Biochemist: The target is a bacterial NIPSNAP domain-containing protein: MVVERLVFQVKYGKDLVSVAKKGEKIFTKHGYRPGRVLTDLTGDMFTVVWENEWENLAEFEKMRQRMFDIPEFHSWFAEMEAVTEHGHRELWNVE

The starting binder is a nanobody: QVQLVESGGGSVQAGGSLRLSCVASGDTFLIFTLGWFRQAPGKEREGVAALNVGSGKTYYADSVKGRFTVSLDNAKNTVYLQMNSLKPEDTALYYCAAALRFFPKPLPPESYDYWGQGTQVTVSA

Where does it sit?

Structural biologist: Across target helices bearing Phe60, Arg64, Phe68, His74 and Glu81, and strands that include Glu85 to Arg89. The nanobody's CDR1 loop spans helix and strand, CDR2 faces the helices, and CDR3 reaches the strand around Gly87. Numbering is sequential along each chain, not an antibody scheme. Every structure and outcome here is computed, and none is measured.

Biochemist: Do the binder edits Ile31Phe and Ser55Pro weaken binding?

Structural biologist: Yes, predicted binding falls sharply. In CDR1, position 31 keeps its backbone hydrogen bond to target Arg64. In CDR2, Pro55 still touches target Phe77 but loses serine's contact with Ala78 and hydrogen bond to Glu81. Proline has no donor and may distort the loop, though either edit could be responsible.

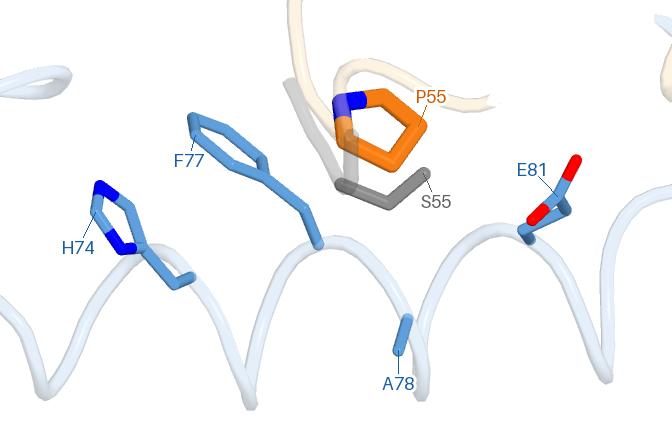
Ser55Pro near target His74, Phe77, Ala78 and Glu81, with the old side chain gray, the new one orange and target residues blue. The close-ups each come from a single predicted structure, whose polar contacts are dashed; the text goes by what most predictions agree on, which may be fewer bonds.

Biochemist: What's the verdict on Phe32Ile?

Structural biologist: Very unfavourable in the prediction. This CDR1 ring rests against target His88 and Arg89, and with isoleucine the binder has no reliable placement. A flat aromatic face probably suits those flat side chains better than a branched aliphatic one.

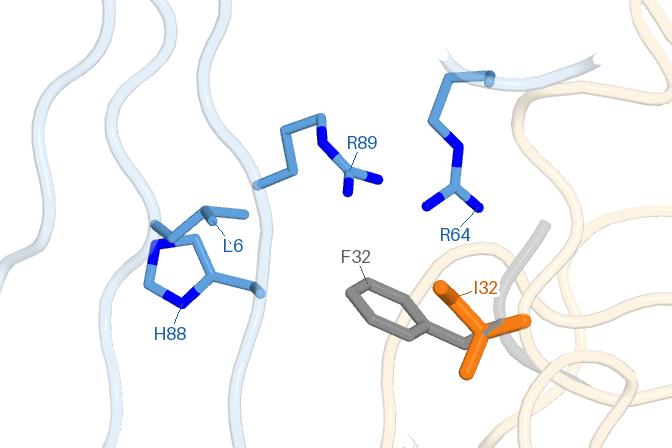
Phe32Ile near target Leu6, Arg64, His88 and Arg89.

Biochemist: Would swapping in the Leu30Phe mutant improve our hit?

Structural biologist: No, it's a predicted setback. Leu30 in CDR1 only grazes target Arg89 and Leu91, while phenylalanine packs against Leu91. That added contact doesn't explain the decline.

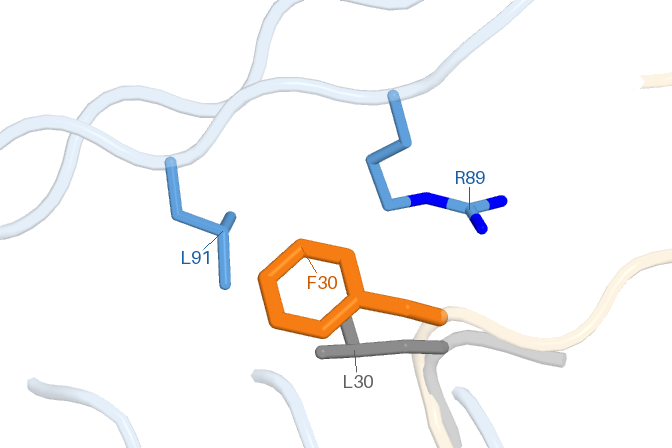
Leu30Phe beside target Arg89 and Leu91.

Biochemist: Is Phe102Thr bad news for binding?

Structural biologist: Yes, modelled binding suffers badly. Phe102 in CDR3 lies against target Glu81, Thr84, His86 and Gly87, and its backbone hydrogen-bonds to that of Gly87. The mutant has no dependable docking position. Threonine could make the same backbone bond, so I infer that the ring helps seat the loop.

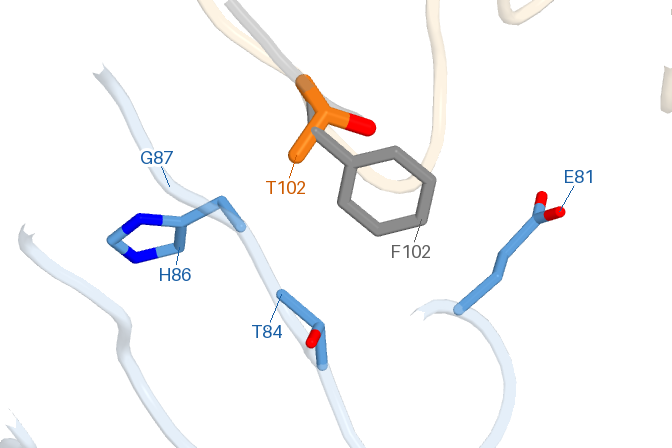
Phe102Thr among target Glu81, Thr84, His86 and Gly87.

Biochemist: Before I order the Arg101Thr mutant, does it bind better or worse?

Structural biologist: Neither, it's predicted to be about the same. Arginine in CDR3 leans on target His88, whereas threonine just brushes His86 to His88. New contacts elsewhere, including binder Phe29 and Leu30 with target Arg89, may compensate. The starting nanobody remains the best design so far.

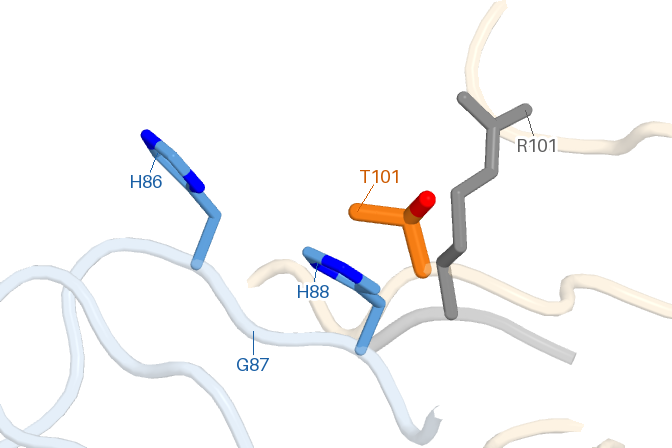
Arg101Thr beside target His86, Gly87 and His88.

Biochemist: After Leu30Glu and Gly54Asn, does the binder attach better?

Structural biologist: No, it's expected to attach less well. Glu30 finds no lasting partner. In CDR2, Asn54 meets target Arg64 but lacks glycine's backbone hydrogen bond to His74, and binder Asn52 lets go of target Glu81. The loop may need glycine's flexibility, but the edits aren't separated.

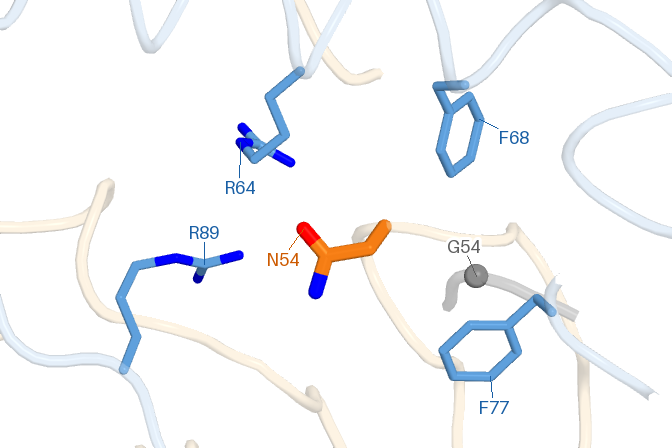
Gly54Asn with target Arg64, Phe68, Phe77 and Arg89.

Biochemist: Do Phe29Thr and Phe32Ile weaken binding?

Structural biologist: Yes, greatly, by prediction. Phe29 in CDR1 normally sits against target Leu57, Phe60, Glu61 and Leu91, a largely greasy patch. With both rings gone, the complex has no trustworthy arrangement. Phe32Ile does that alone, so the cost of Phe29Thr is unknown.

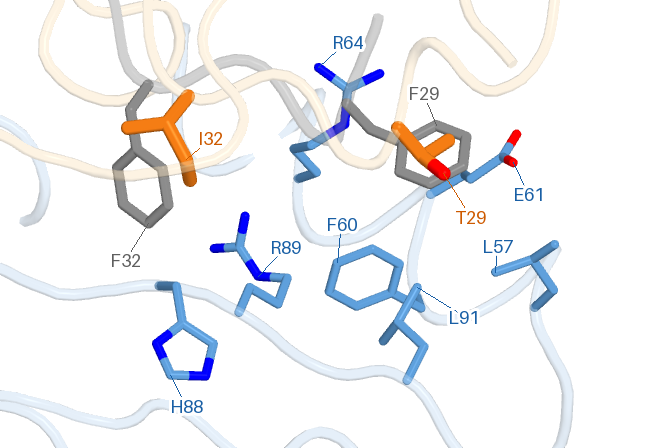
Phe29Thr and Phe32Ile with target Leu57, Phe60, Glu61, Arg64, His88, Arg89 and Leu91.

Biochemist: What's the verdict on Phe103His and Pro104Ser?

Structural biologist: Favourable: predicted binding improves. In CDR3, His103 packs against target His86 as phenylalanine does. Pro104 hardly reaches target Glu85, but Ser104 nestles against it, hydrogen-bonding to both its backbone and its side chain. Serine offers a backbone NH and a hydroxyl that proline lacks, a plausible reason, though His103 may contribute. Both edits carry forward into the best design so far.

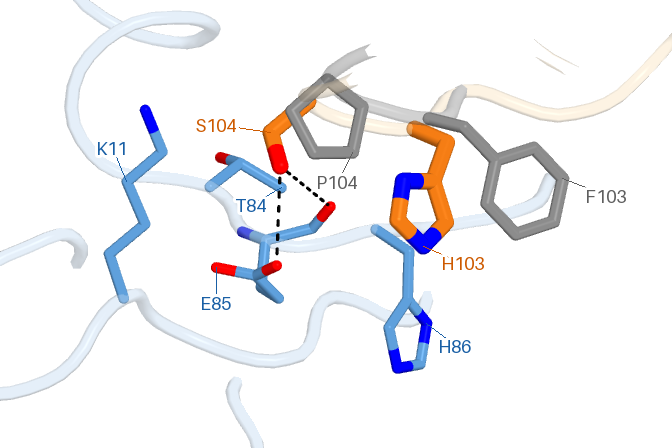
Pro104Ser and Phe103His near target Lys11, Thr84, Glu85 and His86.

Biochemist: Would swapping that for its Arg101Tyr, Phe102His mutant improve our hit?

Structural biologist: No, it's a large predicted setback. Arg101 now only skims target Gly87 and His88, while Phe102 retains its packing and backbone bond. The mutant can't be placed with confidence. Changing neighbours together may unseat CDR3, but I can't apportion the effect from this pair.

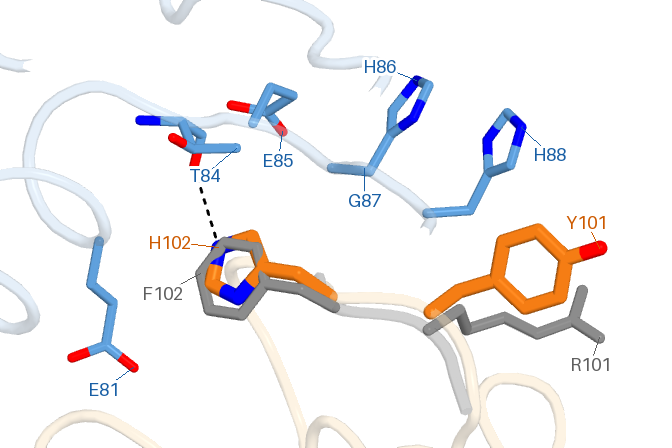
Phe102His and Arg101Tyr with target Glu81 and Thr84 through His88.

Biochemist: Is Gly56Leu bad news?

Structural biologist: No, it's neutral news in the model. Gly56 in CDR2 has no regular partner, while leucine reaches target Phe68 and His74. Those rings are reasonable company for a greasy side chain, but the contact brings no clear gain, and the edit isn't kept here.

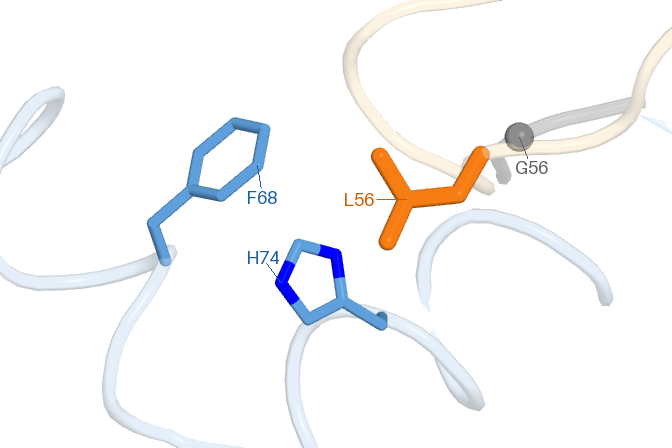
Gly56Leu beside target Phe68 and His74.

Biochemist: If I order the Ser55Tyr, Ser104Lys mutant, should it bind better or worse?

Structural biologist: Much worse, according to the prediction. Tyr55 adds contact with target His74 and still hydrogen-bonds to Glu81, but loses serine's backbone bond there. Lys104 gives up the bonds to target Glu85 and lies near target Lys11, positive beside positive. That looks costly, although tyrosine's bulk could also matter.

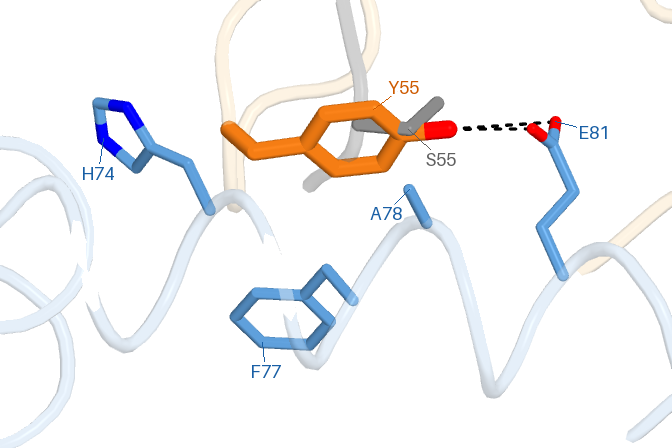
Ser55Tyr near target His74, Phe77, Ala78 and Glu81.

Biochemist: After Asn52Ala, does the binder attach better?

Structural biologist: Yes, it's predicted to attach better. Asparagine in CDR2 packs against target Glu81 and hydrogen-bonds to it, whereas alanine scarcely touches it. Binder Phe32 also loses target His88, so the contacts don't explain the gain. Perhaps a smaller residue fits more comfortably. This becomes the best design so far.

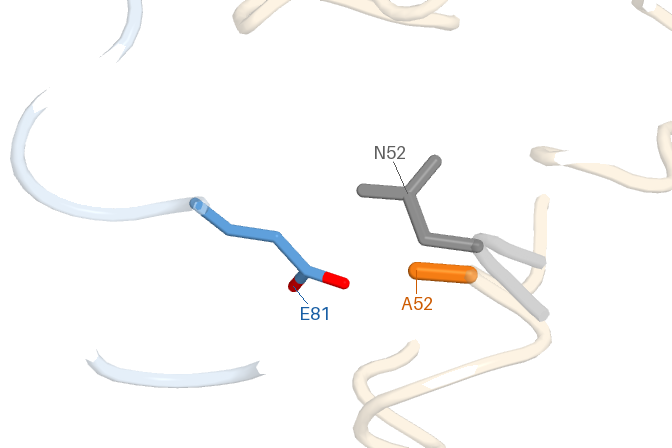
Asn52Ala beside target Glu81.

Biochemist: Do Phe29Gln and Phe32Gln weaken binding?

Structural biologist: Yes, the computed loss is large. Gln29 hydrogen-bonds to target Glu61 and keeps the backbone bond to Arg64, but no longer packs against Leu57, Phe60 or Arg64. Gln32 only grazes target Arg64 and Arg89, where the ring lies firmly against Arg89. Polar amides seem poor substitutes for this aromatic pair.

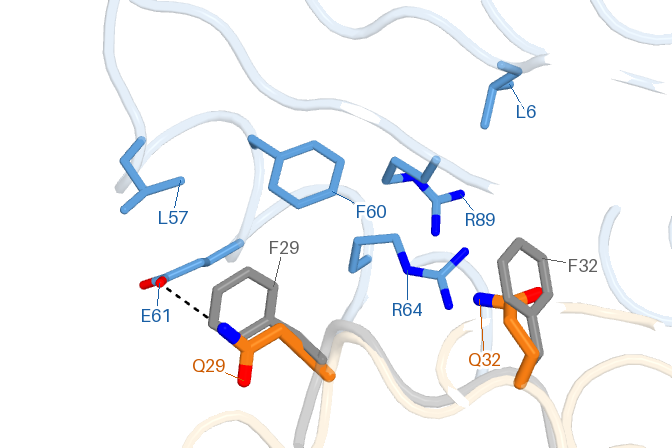
Phe29Gln and Phe32Gln with target Leu6, Leu57, Phe60, Glu61, Arg64 and Arg89.

Biochemist: What's the verdict on Ala52Ser with Gly56Leu?

Structural biologist: Favourable, with stronger predicted binding. Ser52 restores a hydrogen bond to target Glu81 while staying small, and Leu56 again meets target Phe68 and His74. Binder Phe32 also gains target Phe77, and framework Leu72 gains target Phe68. Leucine alone is neutral alongside Asn52, so the benefit may come from serine or from the combination. Both join the best design so far.

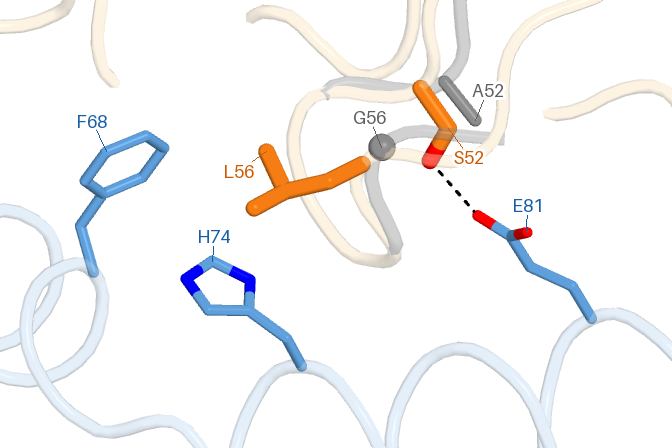
Gly56Leu and Ala52Ser with target Phe68, His74 and Glu81.

Biochemist: Would swapping in the Val53Gly mutant improve our hit?

Structural biologist: No, it's a lateral change in the prediction. Valine in CDR2 packs against target Phe68, which glycine barely reaches. Binder Ser55 gains a backbone bond to target Glu81, possibly offsetting that. Valine stays, but looks dispensable.

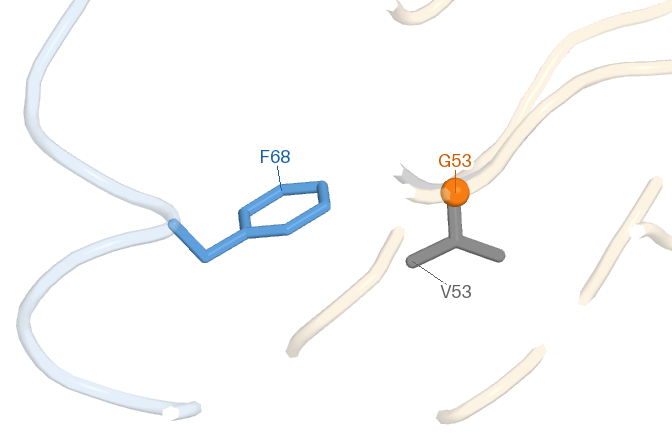
Val53Gly beside target Phe68.

Biochemist: Are Lys57Arg and Pro109Val bad news?

Structural biologist: No, modelled binding is about unchanged. Neither Lys57 in CDR2 nor Pro109 in CDR3 has a persistent target contact. Arginine merely brushes target Glu81 and valine stays clear, so both positions seem peripheral. Neither edit is kept.

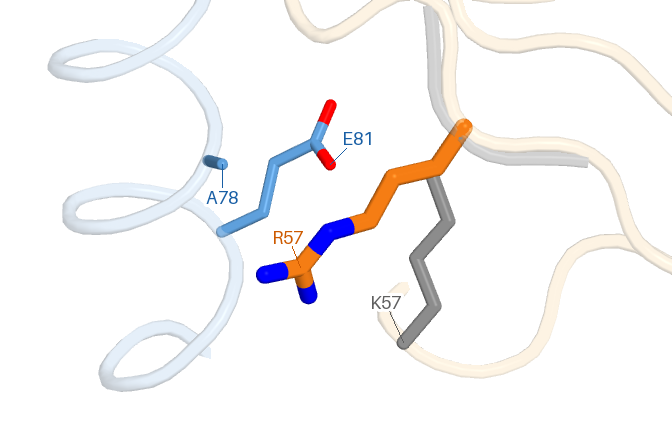
Lys57Arg near target Ala78 and Glu81.

Biochemist: I'm weighing an order for the Leu30Trp mutant. Better or worse?

Structural biologist: Worse; expected binding drops. By now Leu30 makes a backbone hydrogen bond to target Arg89. Tryptophan loses it while packing against target Phe60 and Leu91, and binder Val53 comes off target Phe68. Taken with Leu30Phe, this suggests that a large ring here disturbs how the binder sits.

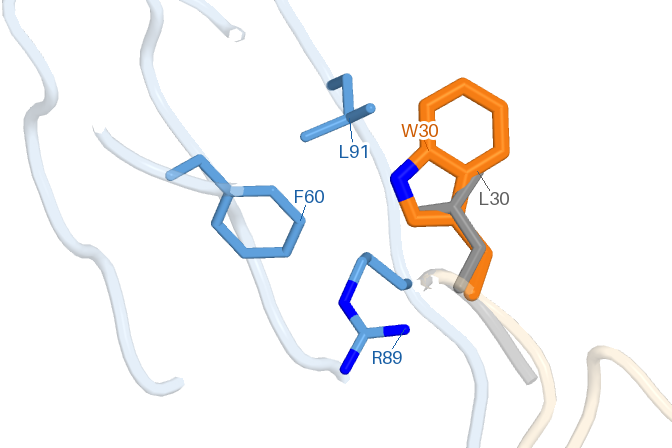
Leu30Trp near target Phe60, Arg89 and Leu91.

Biochemist: After Leu56Gly and Ser104Gly, does the binder attach better?

Structural biologist: No, less well in the model. Gly56 gives up target Phe68 and His74. Gly104 keeps the backbone-to-backbone bond with target Glu85 but loses serine's other bonds and packing. That hints that serine supplies more than a free NH, though losing leucine may count too.

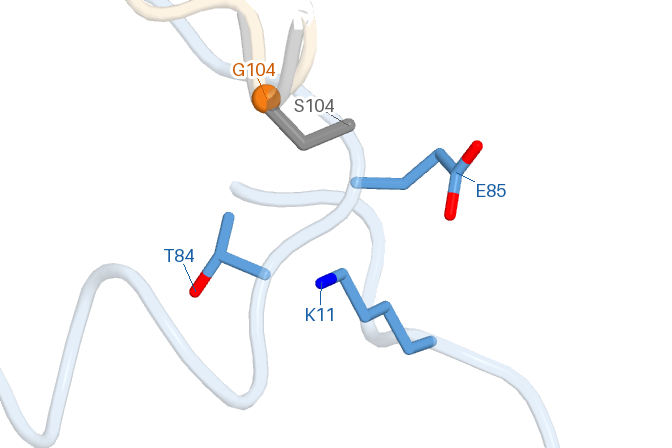
Ser104Gly near target Lys11, Thr84 and Glu85.

Biochemist: Does Phe102His by itself weaken binding?

Structural biologist: Yes, predicted binding falls. Histidine retains the packing against target Glu81, Thr84 and His86 and the backbone bond to Gly87, but loses Glu85. A smaller, more polar ring apparently does part of phenylalanine's job. It holds a position that threonine doesn't, albeit in a different background.

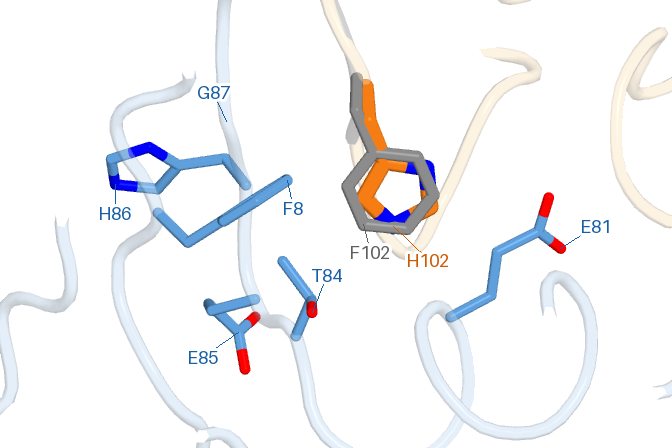
Phe102His with target Phe8, Glu81 and Thr84 through Gly87.

Biochemist: Which design comes out best overall?

Structural biologist: The one carrying Asn52Ser, Gly56Leu, Phe103His and Pro104Ser: QVQLVESGGGSVQAGGSLRLSCVASGDTFLIFTLGWFRQAPGKEREGVAALSVGSLKTYYADSVKGRFTVSLDNAKNTVYLQMNSLKPEDTALYYCAAALRFHSKPLPPESYDYWGQGTQVTVSA

It's predicted to bind far better than the starting nanobody, with a confidently modelled interface.

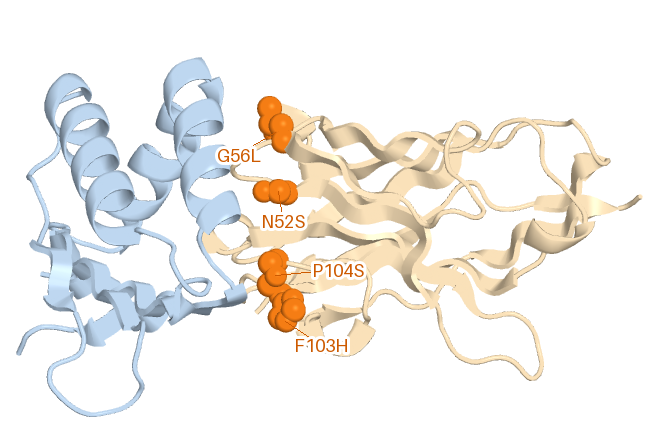
The whole final complex, with the target pale blue, the binder pale orange and side chains that differ from the start as orange spheres.

Biochemist: So what does this target want from a binder?

Structural biologist: The predictions favour phenylalanine at binder position 32, against target Phe77 and Arg89, and at 102, against Glu81 and Thr84 to His86. They also support Phe29 on the patch around target Leu57 and Phe60, although it is only ever changed together with 32.

Around those rings, they favour small side chains that can donate hydrogen bonds to the target's glutamates: serines at 52 and 55 for Glu81, and at 104 for Glu85. Alanine also serves at 52. The favoured design has Leu56 against target Phe68 and His74, His103 against His86, and Gly54 bonding to His74 through its backbone. Much of that evidence comes from paired edits. Binder positions 53, 57, 101 and 109 tolerate some change.

The predictions argue against replacing the key phenylalanines or putting large rings at 30. Less certainly, they discourage proline or tyrosine at 55, and lysine at 104 beside the target's Lys11.